User: I have an antibody Fv designed against acyl carrier protein from Desulfovibrio.

Target: MSVDIKALQQALKDAGIAPANGGEWLADVPLLRQGLDSIDFPAFIALLEDRFKVSISDAEMMRLRTLNDFAAFLDGKAG

Starting design: VH: EVQLVESGGGLVQPGGSLKLSCAASGFDDGDYIIHWVRQASGKGLEWVGRIMPKFLGYATAYAASMRGRLTISRDDSKNTAFLQMNSLKSDDTAMYYCVITDEDFKSQWGQGTLVTVSS VL: DIVMTQSPLSLSVTPGEPASISCRSSQSLVLGDGKSDLEWYLQKPGQSPQPLIYLASNRDSGVPDRFSGSGSGTDFTLKIIRVEAEDAGTYYCMQGTKTPLTFGQGTRLEIK

The two are predicted to dock like this:
């Protein structure tokens, strides 16, 4: 099953993390540029690891900048 | 090509402190994970810790044996990483290497700087 | 911690003959894309380690094609088809999948 951008947006909301613009997280814009700060990023990663039952290595994180990146990565793991 | 040069090693007494530097040159604007790895004379390699790039919040991780005694930091404006070591023990005597890893899982190593902890 | 076990710990090889070094991890090194984050390094006497192989099977820049890496999951092999004098040194495997990053104990390769 494809990982839905709305599921990732909901995960951010569940972690108490809101975008700087007060709206929705944009899927194709780097999360850092939308207000995801250094404190929030590890919390988001931990939540995704728990929710999707995956492990994300340091080197894999280097490729995960946008919600589209995360969705593609998690789809690869779901196989 | 990026080159890494460590400095700041030397002789220090037990309980002392030392700050190591890792200067990168030939650097493009790529993002890197910066690790510190050490090797005692005649021994194997031991990972000490790492610091993530800015977009990952400069998050740090440390080996359990070093926890509470180390701080890794970086100054991206100077392309330099630092390893602050406190409460040094004789078994911290080693060559300390700076290592970078890019998003393609490729790494580069510096030449190392020697730290000797002896009374 | 993921324990990395190399075998043999020492190897003596005649120039022109093959060499093979094994590395086994205590846990799977498989990443999300199915590749294994297993690296091989050569440390020549008096030098820092130099990268040979990344992601189990990819040669790093400038590494001769006589070096090849293989394996996935927990079992990995570095092969040298025809050993040359410059290949002498200590070979280490390393896993990058989980912190703390861990190394094998090293394999010393001597040239007869």
């Amino acid at each position: 099953m494809s990982v839905d951008i709305k599921a990732l947006q909901q995960a951010l909301k569940d972690a108490g993390i809101a975008p700087a613009n007060g709206g929705e997280w944009l899927a194709d814009v780097p999360l850092l540029r939308q207000g995801l700060d250094s404190i929030d990023f590890p919390a988001f990663i931990a939540l995704l690891e728990d929710r999707f039952k995956v492990s994300i290595s340091d080197a894999e994180m280097m490729r995960l900048r946008t919600l589209n990146d995360f969705a593609a990565f998690l789809d690869g793991k779901a196989g | 090509e990026v080159q890494l040069v460590e400095s700041g090693g030397g002789l220090v007494q037990p309980g002392g402190s030392l700050k190591l530097s890792c200067a990168a040159s030939g650097f493009d604007d790529g993002d890197y994970i910066i690790h510190w790895v050490r090797q005692a004379s005649g021994k194997g390699l031991e990972w000490v810790g790492r610091i993530m790039p800015k977009f990952l919040g400069y998050a740090t991780a440390y080996a359990a044996s070093m926890r509470g005694r180390l701080t890794i930091s970086r100054d991206d404006s100077k392309n330099t990483a630092f390893l602050q070591m406190n409460s040094l023990k004789s078994d911290d005597t080693a060559m300390y290497y700076c290592v970078i890893t890019d998003e393609d899982f490729k790494s580069q190593w510096g030449q190392g700087t020697l730290v000797t902890v002896s009374s | 911690d993921i324990v990395m076990t190399q075998s043999p710990l020492s190897l003596s090889v005649t120039p022109g003959e093959p060499a093979s070094i094994s590395c086994r991890s205590s846990q799977s090194l498989v990443l999300g894309d199915g590749k294994s984050d297993l690296e091989w390094y050569l440390q020549k006497p008096g030098q820092s380690p130099q990268p040979l192989i990344y992601l189990a099977s990819n040669r790093d820049s400038g590494v001769p094609d006589r070096f090849s890496g293989s394996g996935s999951g927990t079992d990995f092999t570095l092969k040298i088809i025809r050993v040359e004098a410059e290949d002498a040194g200590t070979y280490y495997c390393m896993q990058g999948t989980k912190t703390p990053l861990t190394f094998g104990q090293g394999t010393r390769l001597e040239i007869k």

How does it sit?

Expert: Every structure here, like every gain, loss or tie, is a computational estimate rather than a measurement. Numbering is sequential along each chain, and residues not marked heavy or light are the target's.

The Fv centres on the helix from D58 to R63. Heavy I33, M52, P53, F55 and L56 form a largely hydrophobic surface against D58, M61, M62 and nearby F41. Salt bridges join heavy R50 to D58, heavy D104 to R63 and heavy D31 to R65. Heavy F105 rests on A59, while light L31 and light G32 meet E60.

User: Heavy G57, in CDR-H2, only grazes S38. Before I put heavy G57Y on the order sheet, does it hurt binding?

Expert: No, it is predicted to help, and becomes the working design. The tyrosine lies against L32, L36, D37, S38 and F41 and hydrogen-bonds to the L36 backbone. Heavy M52 loses M61, but covering this partly hydrophobic patch probably more than compensates.

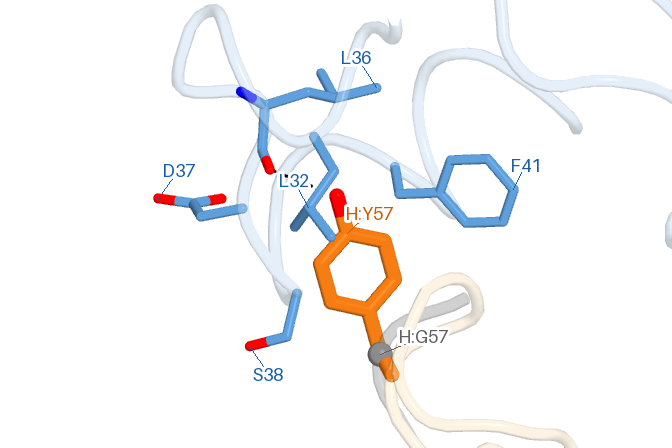
Heavy G57Y beside L32, L36 and F41, with the old residue gray, the new one orange and the target blue. Each close-up shows one of several predicted models, with close polar atoms joined by dashes; the text counts only contacts that most of the models share.

User: How does heavy D31T/Y57S with light G32E stack up? It changes the R65 salt bridge, that tyrosine and a backbone hydrogen bond to E60.

Expert: Behind the working design, by prediction. The glutamate keeps the E60 bond, meets F73 and pairs with K77. But the threonine gives up the R65 bridge, and the serine, though still bonded to L36, misses L32 and F41. Those losses may outweigh the gain.

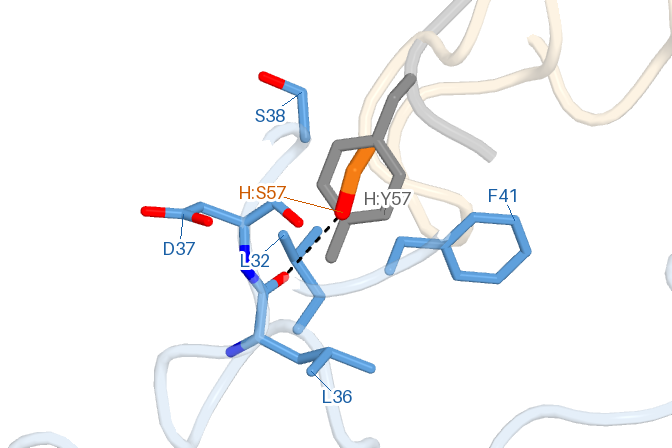
Heavy Y57S with L32, L36, D37, S38 and F41.

User: Heavy D104 pairs with R63, light L31 leans on E60, and heavy Y57 covers its patch. Will heavy Y57S/D104Y with light L31G engage more strongly?

Expert: No, far less strongly in the model. The serine only bonds to the S38 backbone, the new tyrosine touches R63 without a countercharge, and the glycine hardly reaches E60. Light D33 and light D37 pick up bridges to R63, apparently too little to offset the combined losses.

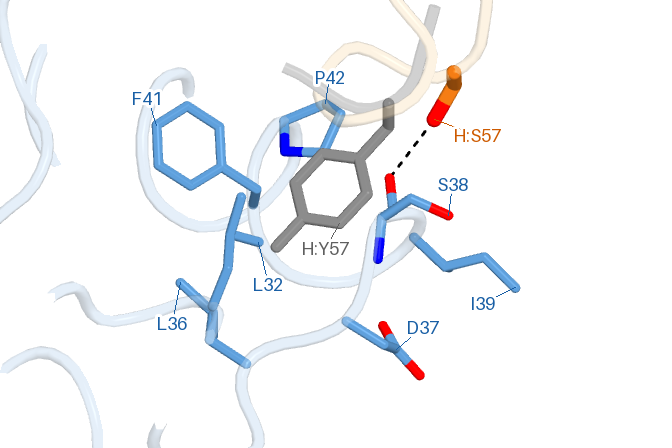
Heavy Y57S and the target stretch from L36 to P42.

User: Tell me whether heavy R50S/L56F with light L31M affects binding. The originals contact D58, the F41/M61/M62 cluster and E60, respectively.

Expert: It seems to: predicted binding weakens greatly. The model finds no reliable placement for this mutant, so I can't describe new contacts. Losing the D58 salt bridge is one plausible cause.

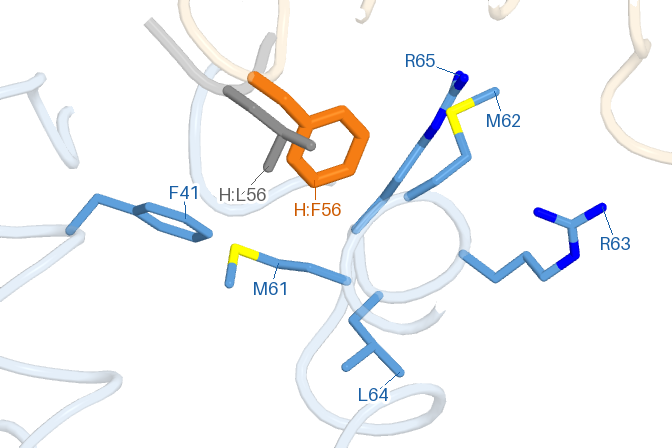
Heavy L56F with F41, M61 and M62.

User: Would heavy Y57R alone hurt? It replaces the ring spanning L32 to F41.

Expert: Yes, computed binding suffers. Arginine keeps the L36 backbone bond and reaches L32, D37 and S38, but no longer nestles against L36 or F41. The ring's broad face probably matters beyond the hydrogen bond.

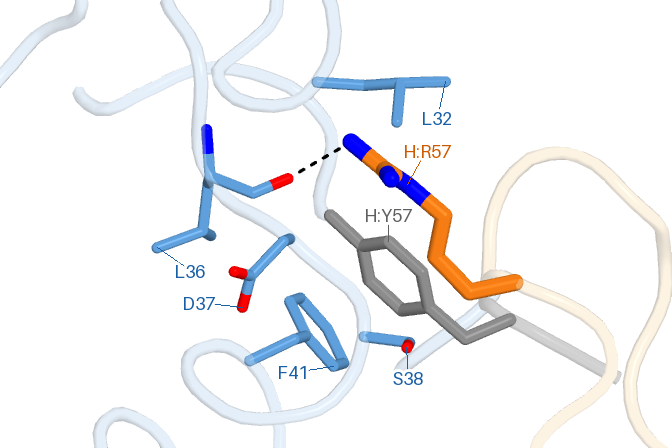
Heavy Y57R near L32, L36 and F41.

User: Light T97 just brushes S57. How does light T97G compare with the working design?

Expert: Roughly level in the prediction, so it isn't adopted. Glycine is equally marginal to S57, suggesting the threonine contributes little.

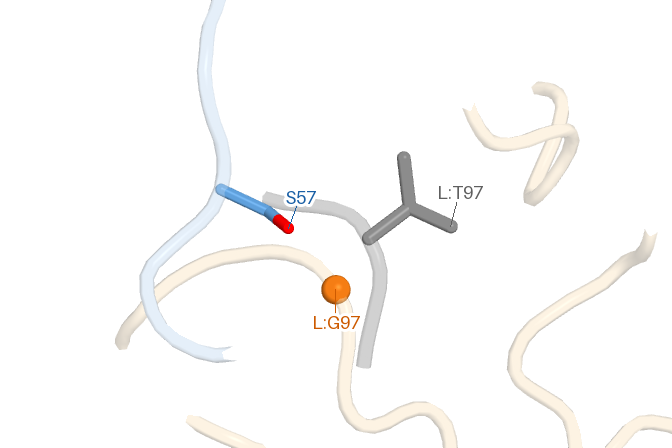
Light T97G beside S57.

User: Heavy L56 sits against F41, M61 and M62. Will heavy L56F by itself strengthen binding?

Expert: No, binding is expected to weaken. Phenylalanine meets the same residues, while neighbouring heavy F55 leaves M62 and gains L32. The extra bulk may disturb a snug fit.

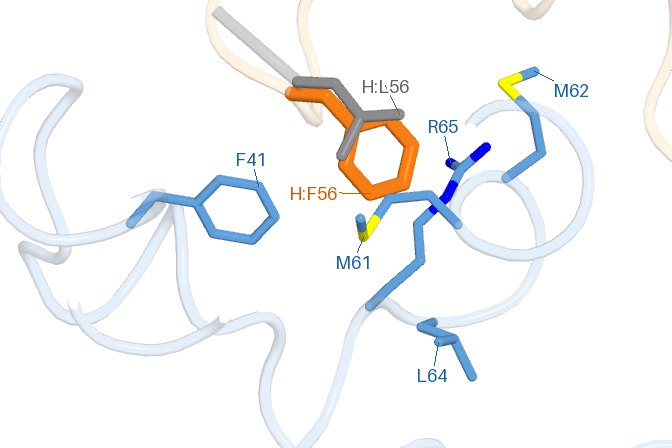
Heavy L56F among F41, M61 and M62.

User: Does heavy Y57G with light K35E/T99I affect binding? Besides the tyrosine on its patch, it changes a lysine with no lasting contact and a threonine skimming D58.

Expert: It seems to: modelled binding falls sharply. Glycine only grazes S38 and P42, and the light positions stay peripheral. Uncovering the patch is the likeliest cause, though the light edits may contribute.

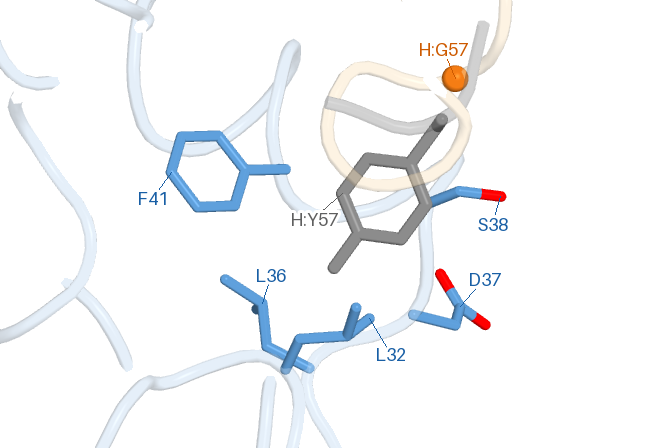
Heavy Y57G with L32, L36, S38 and F41.

User: Light D33 makes no stable contact, light D37 brushes A59, and light T97 brushes S57. Would ordering light D33N/D37L/T97K cost me binding?

Expert: No, the prediction improves, and this mutant becomes the working design. The asparagine now grazes E60 and the others remain marginal, so contacts explain little. Shedding negative charge near acidic D58 and E60 may help, but no single edit can claim the credit.

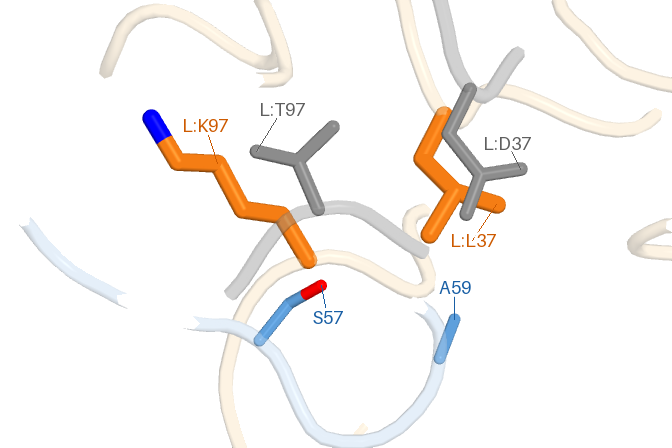
Light D37L and light T97K with A59 and S57.

User: How does heavy D31W with light N33F/L37N compare? The aspartate bridges to R65, and the other two skim E60 and A59.

Expert: Far behind, as computed. Tryptophan lies against M62 and R65 but cannot form the salt bridge, while the light residues only brush E60 and S57. As with heavy D31T, the lost charge pair is a suspect, though neither edit appears alone.

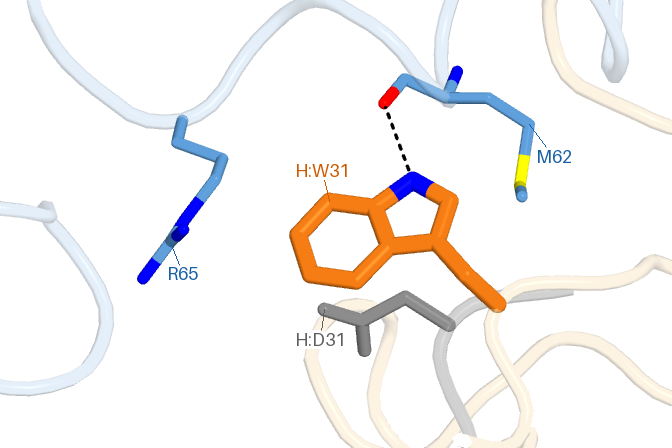
Heavy D31W beside M62 and R65.

User: Heavy I33 touches D58 and M62. Will heavy I33V grip more tightly?

Expert: No, less tightly by prediction. Valine keeps M62 but loses D58, probably because it is a methyl group short.

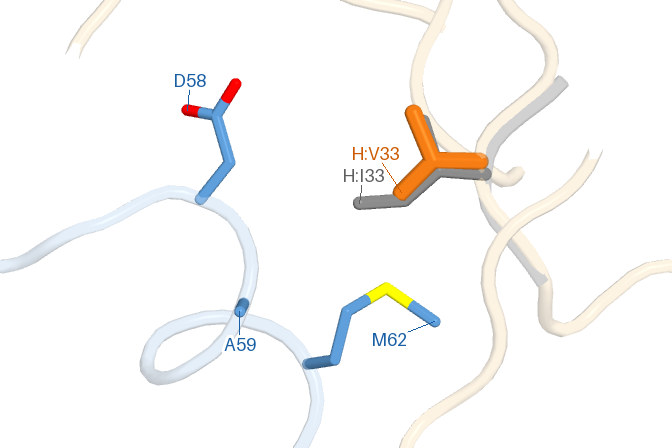
Heavy I33V with D58, A59 and M62.

User: Light T99 is just within reach of D58. Tell me whether light T99V matters.

Expert: It doesn't appear to: predicted binding is about the same, so the threonine stays. The similarly shaped valine also skims D58, suggesting the hydroxyl does little.

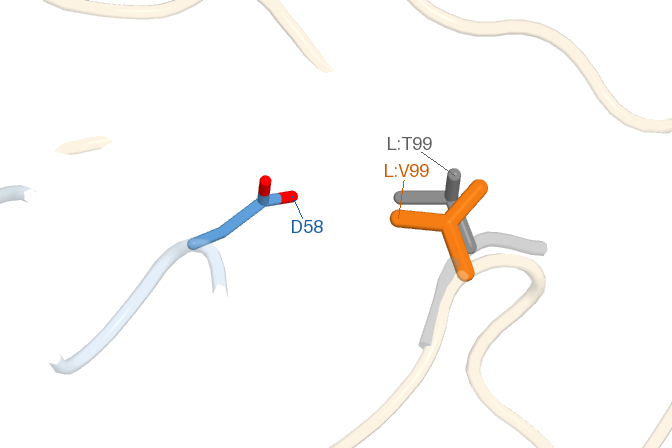
Light T99V beside D58.

User: Does heavy L56I/Y57T with light L31S hurt? These are the residues on the methionines, the F41 patch and E60.

Expert: Yes, modelled binding suffers badly. Isoleucine keeps the leucine's partners and serine hydrogen-bonds to E60, but threonine retains only D37 and S38. Lost hydrophobic coverage probably contributes again.

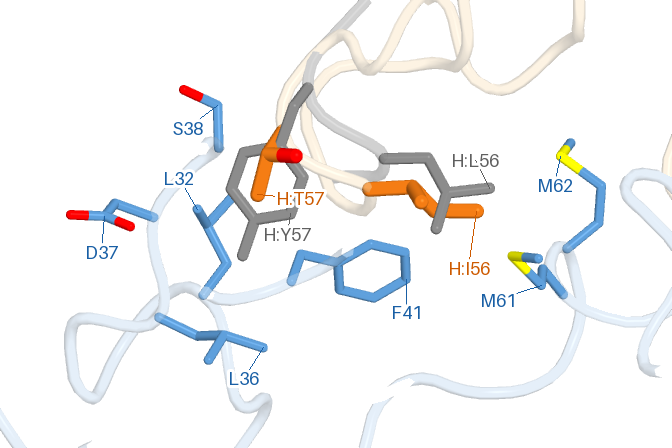
Heavy Y57T and heavy L56I with L32, L36, F41, M61 and M62.

User: Heavy K54 grazes L32, while heavy E103 and light G32 make backbone hydrogen bonds to R63 and E60. Where does heavy K54R/E103K with light G32Q stand?

Expert: Ahead in the prediction, making it the working design. Both backbone bonds survive, and the glutamine rests on F73 and hydrogen-bonds to the F73 and L74 backbones. The arginine remains peripheral, the lysine brings like charge near R63, and heavy L56 loses M62. The glutamine therefore looks the likeliest contributor, though it isn't isolated.

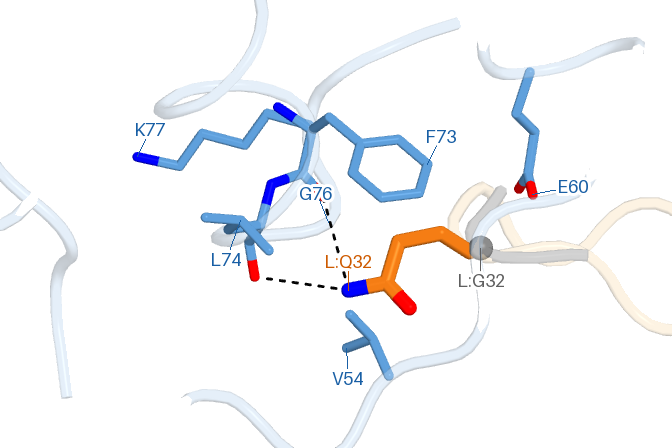
Light G32Q with E60, F73 and L74.

User: Will heavy K103I with light L31N/K98T engage more strongly? The originals bond to R63, lean on E60 and skim S55, respectively.

Expert: No, much less strongly in the model. Isoleucine keeps the R63 bond and adds M62, asparagine hydrogen-bonds to E60, and threonine still skims S55. However, light Q32 loses its bonds to E60 and F73, so replacing the adjacent leucine may unsettle CDR-L1.

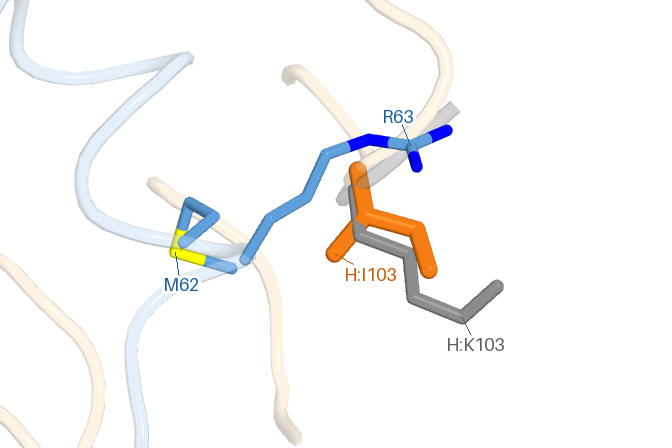
Heavy K103I beside M62 and R63.

User: Which design is best overall, and what does this target want?

Expert: The best carries heavy K54R/G57Y/E103K and light G32Q/D33N/D37L/T97K. It is predicted to bind far better than the start, with a confidently modelled interface in which light N33 also bonds to the G79 backbone.

Final design: VH: EVQLVESGGGLVQPGGSLKLSCAASGFDDGDYIIHWVRQASGKGLEWVGRIMPRFLYYATAYAASMRGRLTISRDDSKNTAFLQMNSLKSDDTAMYYCVITDKDFKSQWGQGTLVTVSS VL: DIVMTQSPLSLSVTPGEPASISCRSSQSLVLQNGKSLLEWYLQKPGQSPQPLIYLASNRDSGVPDRFSGSGSGTDFTLKIIRVEAEDAGTYYCMQGKKTPLTFGQGTRLEIK

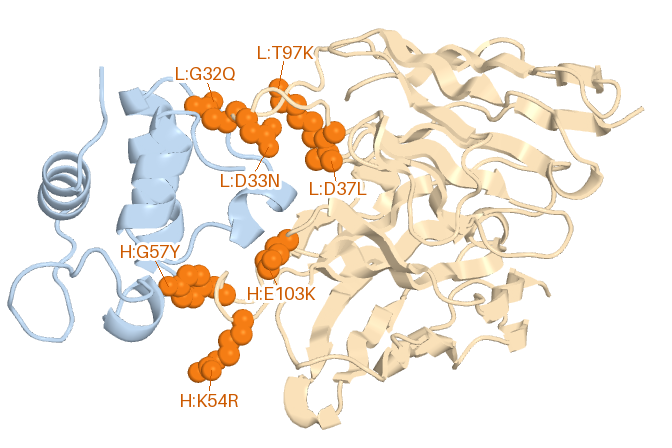
The whole final complex, target pale blue and binder pale orange, with side chains that differ from the start as orange spheres.

The predictions favor tyrosine at heavy 57, covering L32, L36 and F41, and closely fitted aliphatic residues along the helix: isoleucine at heavy 33 and leucine at heavy 56. With less certainty, because these edits come in groups, they favor keeping the salt bridges of heavy D31, R50 and D104, leucine at light 31, glutamine at light 32, and less negative charge on the light chain. Light 97 and 99 seem tolerant. They argue against small residues or arginine at heavy 57, phenylalanine at heavy 56, shortening heavy 33, and trading a salt bridge for bulk.